Designing a minibinder for trimethylguanosine synthase

The starting design is a 65-residue minibinder that lays its third strand alongside a strand of trimethylguanosine synthase from Ogataea. All structures here are models, so each effect on binding is a prediction, not a measurement.

Target sequence: METEILDRREKIPKDLVKYWKSRYTLFSKFDDGIKLTRELWFSVTPQDLAVYTAKFIRHCYPDTQTVLDLFCGGGGNSIQFIRVYQKCVCVDYNEVNLACTANNVHVYFDQNQLDQAGKSLQLLNCDWKYALPNDNPEDPVAYAQTQSIVKSLKVDIIFASPPWGGPKYLDQETFDLRALEPLPLDDLLRSCLQISDKIVLFLPRNSDLDQLHRMSMEVFGPAVKVRVTKAKINGRIKGLLCFWGSNFYDYQRN

Starting design: MKKYAYAAKDKKGKVSKWLLEEEDDDGITTYILRNATDEEVELFEKKSGELISPKKDYDIYKIKL

Backbone model:
């Protein structure tokens, strides 16, 4: 039911029709076998935004080889990362999401193309709410699995588009970054810092920028700088791209 | 090119200082979130700013640079 692939018009419920109508802004090759669940239809990053993100990261850090797509979902960002980089590691707690990501990447780049380019896609299943050390985890098996993955990850840059709680985030004038799931912003950043100090987050458009900066200072210290770009598609702000890393805020436009 | 700063004033009246530099680029607006320098704090105290966001523990002002 909730895991059903909704890839044809006749399967699209009424509340997803607007997403279906704009499907080519999500995936240019949608007709070539893109697979999305109901939840993924609501959450996938628009293609132009994913392209911008991958290119901006490459421009700021041209030696990047491996990017982590944390909370990869339907693979909208993973597609654009593997286009630009040698390796994309994709993490999601939901195995159906990971299957969709693998399928959707292969719609754009089949295995022969990836092999010939020397590129690899790695899919990892873990629950990132357990990414920080915890003496008394609610689920010790999931905790051990996630800790093993966190300790083994070798990536240059982390991108994360955490879930925002669906349409309900718009019920607020300002999104409280302490309510970010699966971890509040400061813990999410600390979890990423175990692996890389180059971090990119896609956050709600109504995030409190003052809170964002204060929470960043709690994690990185008072000298931290955060580059925040309002991501705009067709005149509508879709969210905030937030960048931690010296080359992101020292970047000069050419 | 328009440049603005955003400054926070805490409830003790001290400028406690975030600098949000706004930049418009092909429909993409970018901010740099950082602390103001001591020189910028002095400038912010001398310039009139527009109160744009009262908060529980501080107020945010917009100041044209």
């Amino acid at each position: 039911m909730e895991t059903e692939i909704l890839d044809r018009r006749e399967k699209i419920p009424k509340d997803l029709v607007k997403y279906w109508k704009s499907r080519y802004t999500l995936f240019s090759k949608f007709d070539d076998g893109i697979k999305l669940t109901r939840e993924l239809w609501f959450s996938v990053t628009p293609q132009d935004l994913a392209v911008y993100t991958a290119k901006f990261i490459r421009h700021c850090y041209p030696d990047t080889q491996t990017v982590l797509d944390l909370f990869c979902g339907g693979g909208g960002n993973s597609i654009q990362f593997i286009r630009v980089y040698q390796k994309c590691v994709c993490v999601d707690y939901n195995e159906v999401n990971l299957a969709c990501t693998a399928n959707n990447v292969h719609v754009y780049f089949d295995q022969n193309q990836l092999d010939q380019a020397g590129k690899s896609l790695q899919l990892l299943n873990c629950d990132w709410k357990y990414a920080l050390p915890n003496d008394n985890p609610e689920d010790p098996v999931a905790y051990a699995q996630t800790q093993s993955i966190v300790k083994s990850l070798k990536v240059d840059i982390i991108f994360a588009s955490p879930p925002w709680g669906g349409p309900k985030y718009l019920d607020q004038e300002t999104f409280d970054l302490r309510a970010l799931e699966p971890l509040p912003l400061d813990d999410l950043l600390r979890s990423c810092l175990q692996i890389s100090d180059k971090i990119v987050l896609f956050l709600p458009r109504n995030s409190d920028l003052d809170q964002l900066h204060r929470m960043s200072m709690e994690v990185f210290g008072p000298a931290v700088k955060v580059r925040v770009t309002k991501a705009k598609i067709n005149g509508r702000i879709k969210g905030l791209l937030c960048f931690w890393g010296s080359n992101f805020y020292d970047y000069q436009r050419n | 090119m328009k440049k603005y700063a955003y400054a926070a004033k805490d409830k003790k009246g001290k400028v406690s200082k975030w600098l949000l530099e706004e930049e418009d680029d092909d429909g993409i607006t970018t901010y740099i979130l950082r602390n103001a320098t001591d020189e910028e704090v002095e400038l912010f105290e001398k310039k009139s700013g527009e109160l744009i966001s009262p908060k529980k523990d501080y107020d945010i002002y917009k100041i044209k640079l």

Below, residues numbered above 200 belong to the target and the rest to the binder. T29, Y31 and L33 form backbone hydrogen bonds with K230, V228 and V226, joining the two strands. The side chains of Y31 and L33 reach toward a target helix at L209, L212 and H213, while I32 lies against R227 and Y249. From other binder strands, W18, Y58 and I60 meet the helix around D210. This design is the current lead until a variant improves on it.

The first variant combines D25G, T29I, L33T and R34F, and is predicted to weaken binding greatly. It yields no reliable pose, so its contacts cannot be read. Three mutations fall on the pairing strand, and threonine may be too small and polar to replace L33 against L212, V226 and V228.

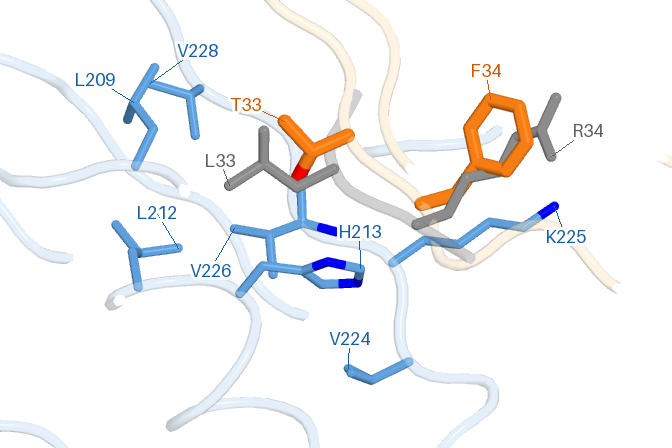
L33T and R34F near target L212, H213, K225 and V226, with old side chains gray, new ones orange and target residues blue. The close-ups each come from a single predicted structure, whose polar contacts are dashed; the discussion ignores those that don't recur across predictions.

W18H, T29W, L33V and N35H together score far below the current lead, again without a dependable placement. Shrinking W18 and L33 could remove packing around H213, though all four positions originally touch the target and any could contribute.

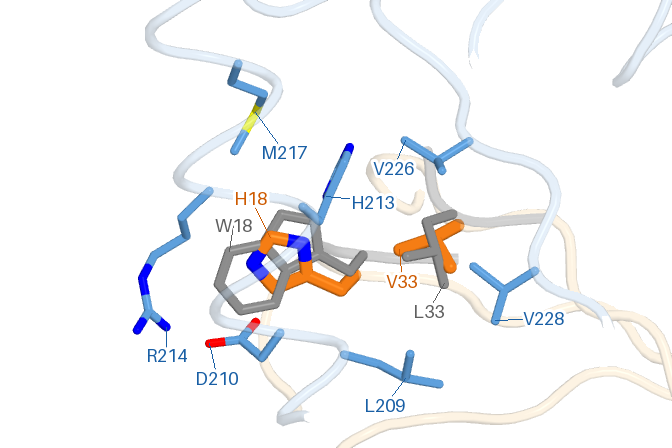
L33V and W18H beside target D210, H213, V226 and V228.

A variant carrying K9V, I32Y, R34H and N35K is predicted to bind much more tightly and becomes the current lead. Y32 keeps the isoleucine's contacts with R227 and Y249 and also reaches R253. Where R34 lay against the similarly charged K225, H34 packs against Y249 and hydrogen-bonds to it. K35 gives up the asparagine's hydrogen bond to the P222 backbone, and V9 makes no lasting contact. Rings suit a patch of arginine and tyrosine, so Y32 and H34 are plausible contributors, but the gain belongs to the set.

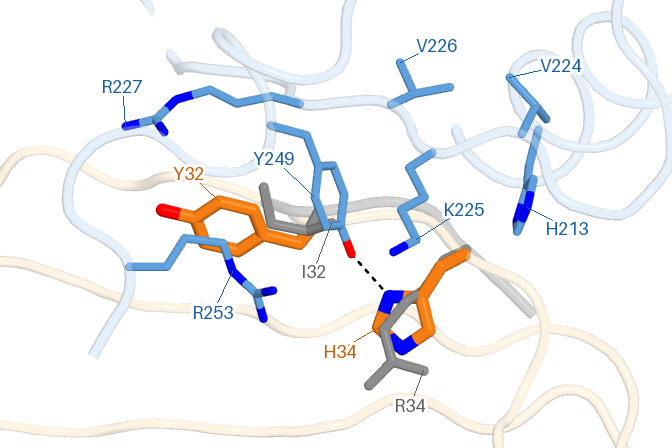
I32Y and R34H with target K225, R227, Y249 and R253.

K55Y is expected to leave affinity essentially unchanged and is not kept. In the current lead this loop lysine only grazes D208 and D210, so little is lost when tyrosine makes no stable contact.

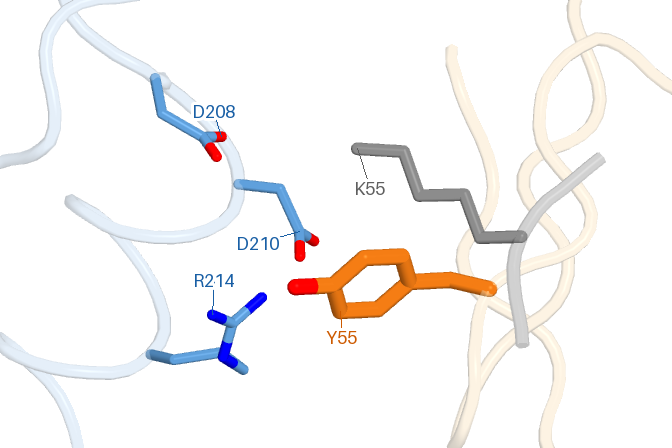
K55Y near target D208 and D210.

Pairing T29V with L33I is predicted to impair binding severely. Both positions retain their backbone hydrogen bonds, and V29 still rests against K230. I33 trades side-chain packing on V226 for L209, while K17 loses M217 and H34 loses its packing on Y249. Isoleucine branches closer to the backbone than leucine and may shift the fit, but these modest changes do not fully explain so large an effect.

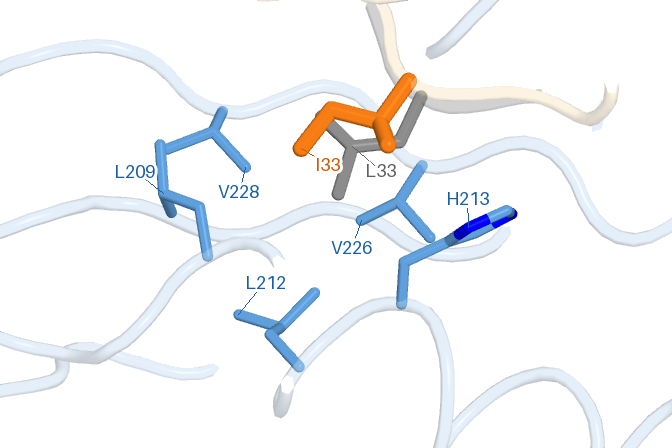
L33I among target L209, H213 and V226.

With Y31W, Y32W, L33M and K55E, the design scores below the current lead. W31 packs as tyrosine did but loses its side-chain hydrogen bond to K230. W32 adds a bond to the Y249 backbone, M33 extends to L209, L212 and V228, and E55 makes no lasting contact. The lost bond may matter; the broader packing does not yield a better prediction.

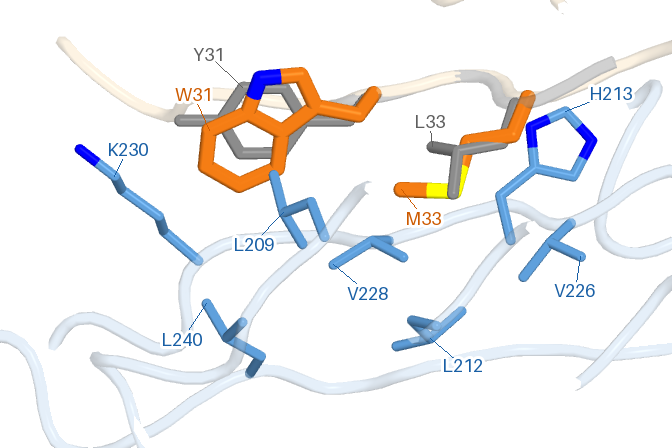
L33M and Y31W against target L209, L212, V228 and K230.

K17R with V41A is expected to enhance affinity, and both mutations are carried forward. Like the lysine, R17 forms a salt bridge with D210 and lies along H213, R214 and M217, despite sharing the charge of R214. Position 41, in the binder's helix, has no steady target contact before or after. Arginine's broad, flat tip may fit better, or alanine may suit the fold, but the unchanged contacts cannot decide this.

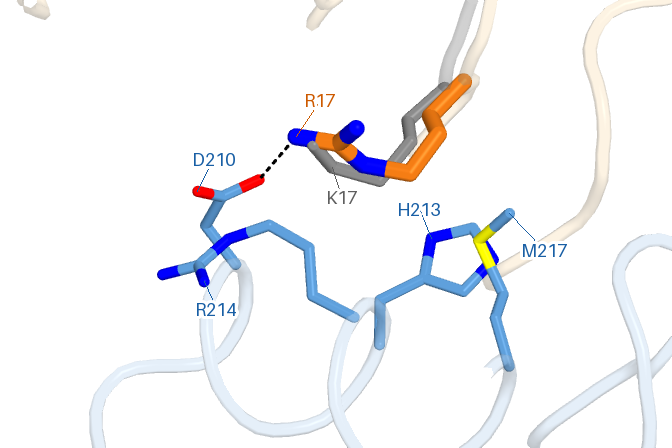
K17R beside target D210, H213, R214 and M217.

Y32W and Y58Q together are predicted to weaken binding. W32 again keeps its packing and bonds to the Y249 backbone. Y58 had packed against and hydrogen-bonded to both D210 and R214, whereas the shorter Q58 only brushes R214, and I60 loses D210. New salt bridges from K55 to D210 and from D57 to R214 apparently do not compensate.

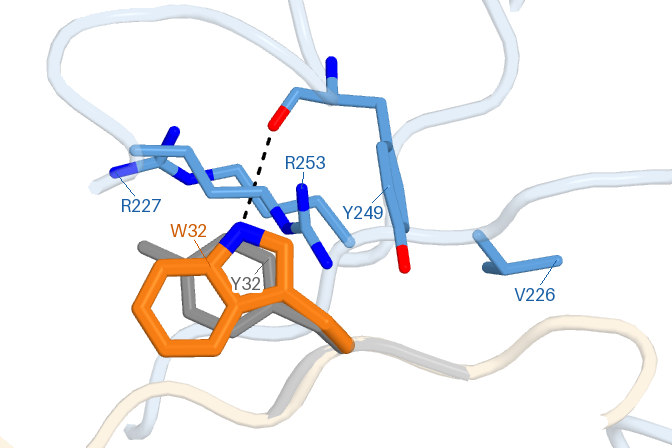
Y32W with target R227, Y249 and R253.

The combination of R17K, Y32L, H34R and K35G is expected to reduce affinity sharply. No trustworthy pose emerges. Removing both rings that face Y249 is a plausible cause, although the mutations at 17 and 35 may share in it.

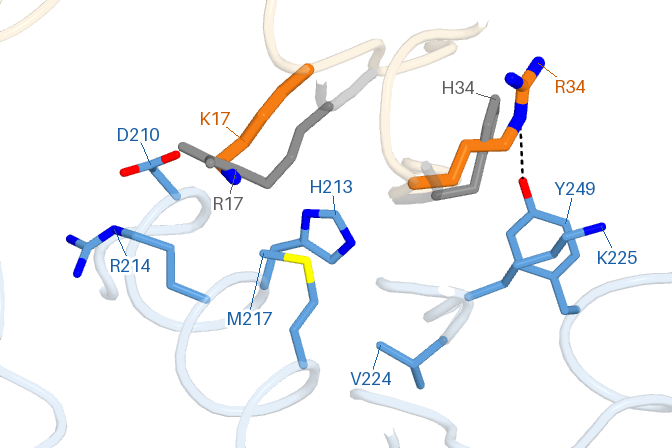
R17K and H34R near target D210, R214, K225 and Y249.

Next, R17Y, W18G, G27A and Y58H score far below the current lead, with no well-defined complex. W18 and G27 have only marginal target contacts by now, but R17 and Y58 supply the polar bonds to D210. Replacing both could undo that attachment, and glycine at 18 may destabilize the binder's second strand.

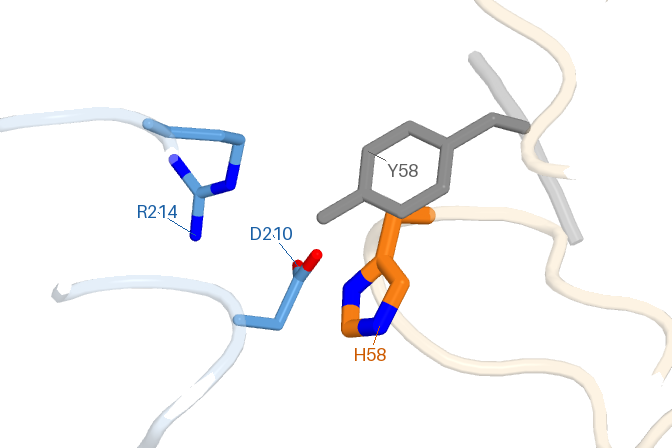
Y58H near target D210 and R214, with the variant laid onto the earlier design's pose.

P54E scores about level with the current lead and is not adopted. Neither proline nor glutamate holds a contact with the target from this spot in the fourth strand.

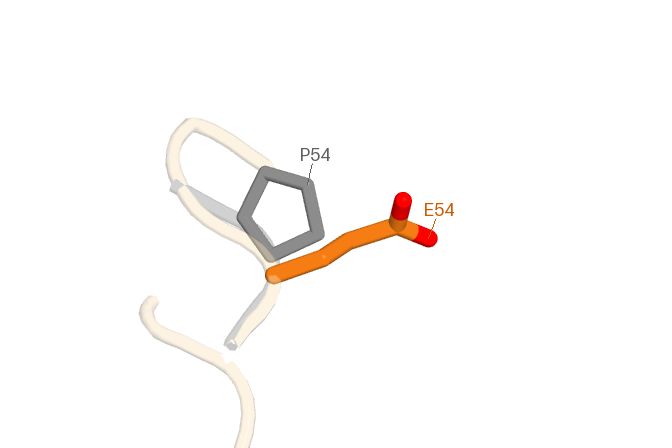
P54E, with no target residue close enough to be drawn.

A variant with R17K, K35S, A41L and Y58F is predicted to bind far more weakly. K17 preserves the arginine's contacts, S35 gains a hydrogen bond to the P222 backbone, and L41 stays off the interface. The clearest loss is at 58: lacking the hydroxyl, phenylalanine bonds to neither D210 nor R214 and only skims D210, while I60 also loses that residue. This points to the tyrosine without isolating its effect.

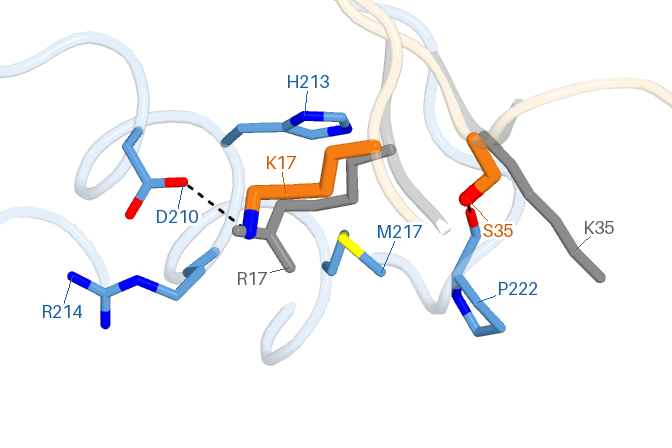
R17K and K35S with target D210, H213, R214 and P222.

L19Q alone is predicted to strengthen binding, giving a new current lead. Glutamine packs against L209 as leucine did, and T30 regains a hydrogen bond to T229 that the starting design had. A polar tip may suit a partly exposed position or let the paired strands settle differently, but the direct contact offers no explanation.

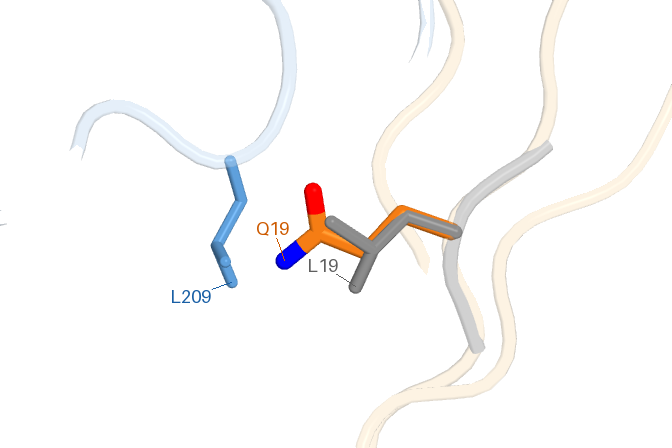
L19Q beside target L209.

Introducing Y32F, L33F, K35E and Y58F is expected to reduce affinity greatly. F32 and F58 still pack against the target, but lose the tyrosines' hydrogen bonds to R227 and to D210 and R214. E35 touches P222, and the larger F33 spreads onto L209, L212 and V228. Meanwhile Q19 leaves L209 and Y31 loses its side-chain bond to K230, hinting that the extra bulk displaces neighbors. Added nonpolar contact seems a poor exchange for these bonds.

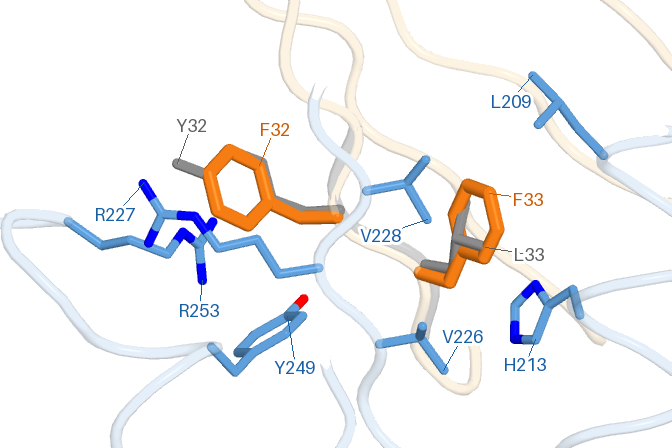
L33F and Y32F among target L209, H213, V228, R227 and Y249.

On its own, Y32I is predicted to impair binding. Isoleucine still packs against R227 and Y249 but cannot make the hydrogen bond to R227. This reversion isolates a preference for tyrosine over the original residue, probably reflecting its ring, its hydroxyl or both.

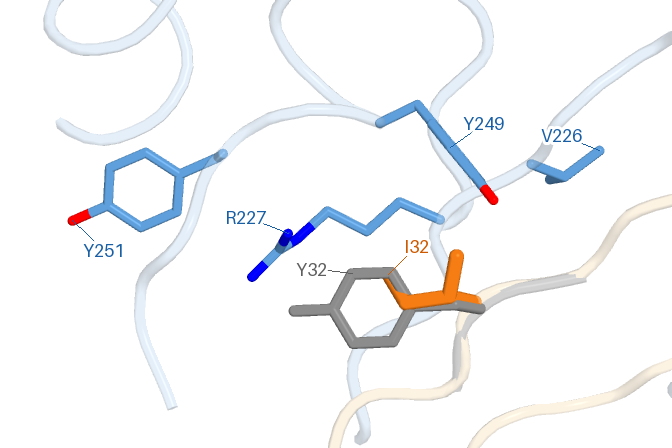
Y32I against target R227 and Y249.

D24G, T30S, Y58R and I60V together score far below the current lead. G24 loses the aspartate's salt bridge with R253. S30 keeps the hydrogen bond to T229 but no longer packs on R227, and V60 falls short of D210. R58 forms a salt bridge with D210, yet replaces tyrosine's bond to R214 with a nearby like charge. Several losses probably add up.

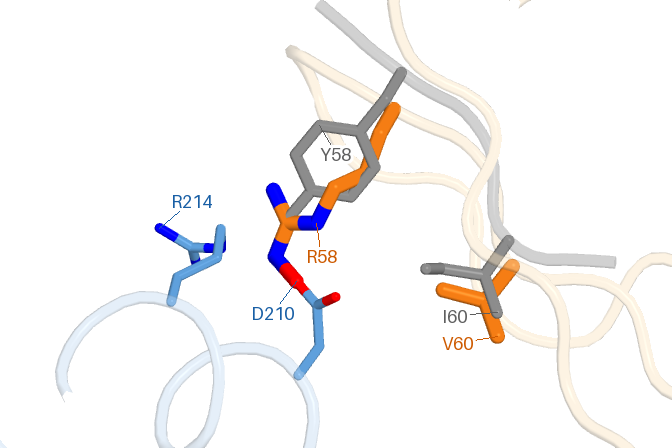
Y58R and I60V near target D210 and R214.

The best design is the L19Q variant, which is predicted to bind much more tightly than the start and has a confidently modeled interface. It carries K9V, K17R, L19Q, I32Y, R34H, N35K and V41A.

Final design: MKKYAYAAVDKKGKVSRWQLEEEDDDGITTYYLHKATDEEAELFEKKSGELISPKKDYDIYKIKL

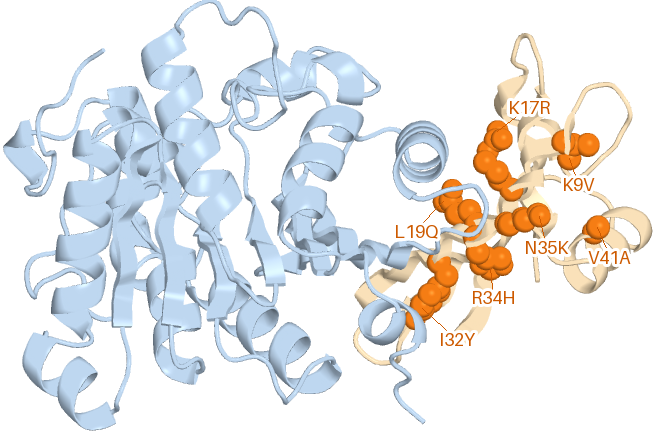
The final complex, with the target pale blue, the binder pale orange and side chains that differ from the start as orange spheres.

The predictions favor a binder strand that pairs with target V226, V228 and K230 through positions 33, 31 and 29. Along it, they favor threonine at 29 and 30, tyrosine at 31 to pack and bond with K230, and leucine at 33 against H213 and V226. Toward R227 and Y249, they favor rings that can hydrogen-bond, namely Y32 and H34, with D24 nearby to meet R253. The target helix is best served by arginine at 17 for D210, tyrosine at 58 to span D210 and R214, isoleucine at 60, and glutamine at 19 beside L209.

Only the preferences for Q19 over leucine and Y32 over isoleucine rest on single mutations; the others are inferred from combinations and contacts. Positions 54 and 55 tolerate the single changes tried. The models argue against replacing T29 or L33, stripping hydroxyls from the interface tyrosines, and adding bulk merely to touch more of the target.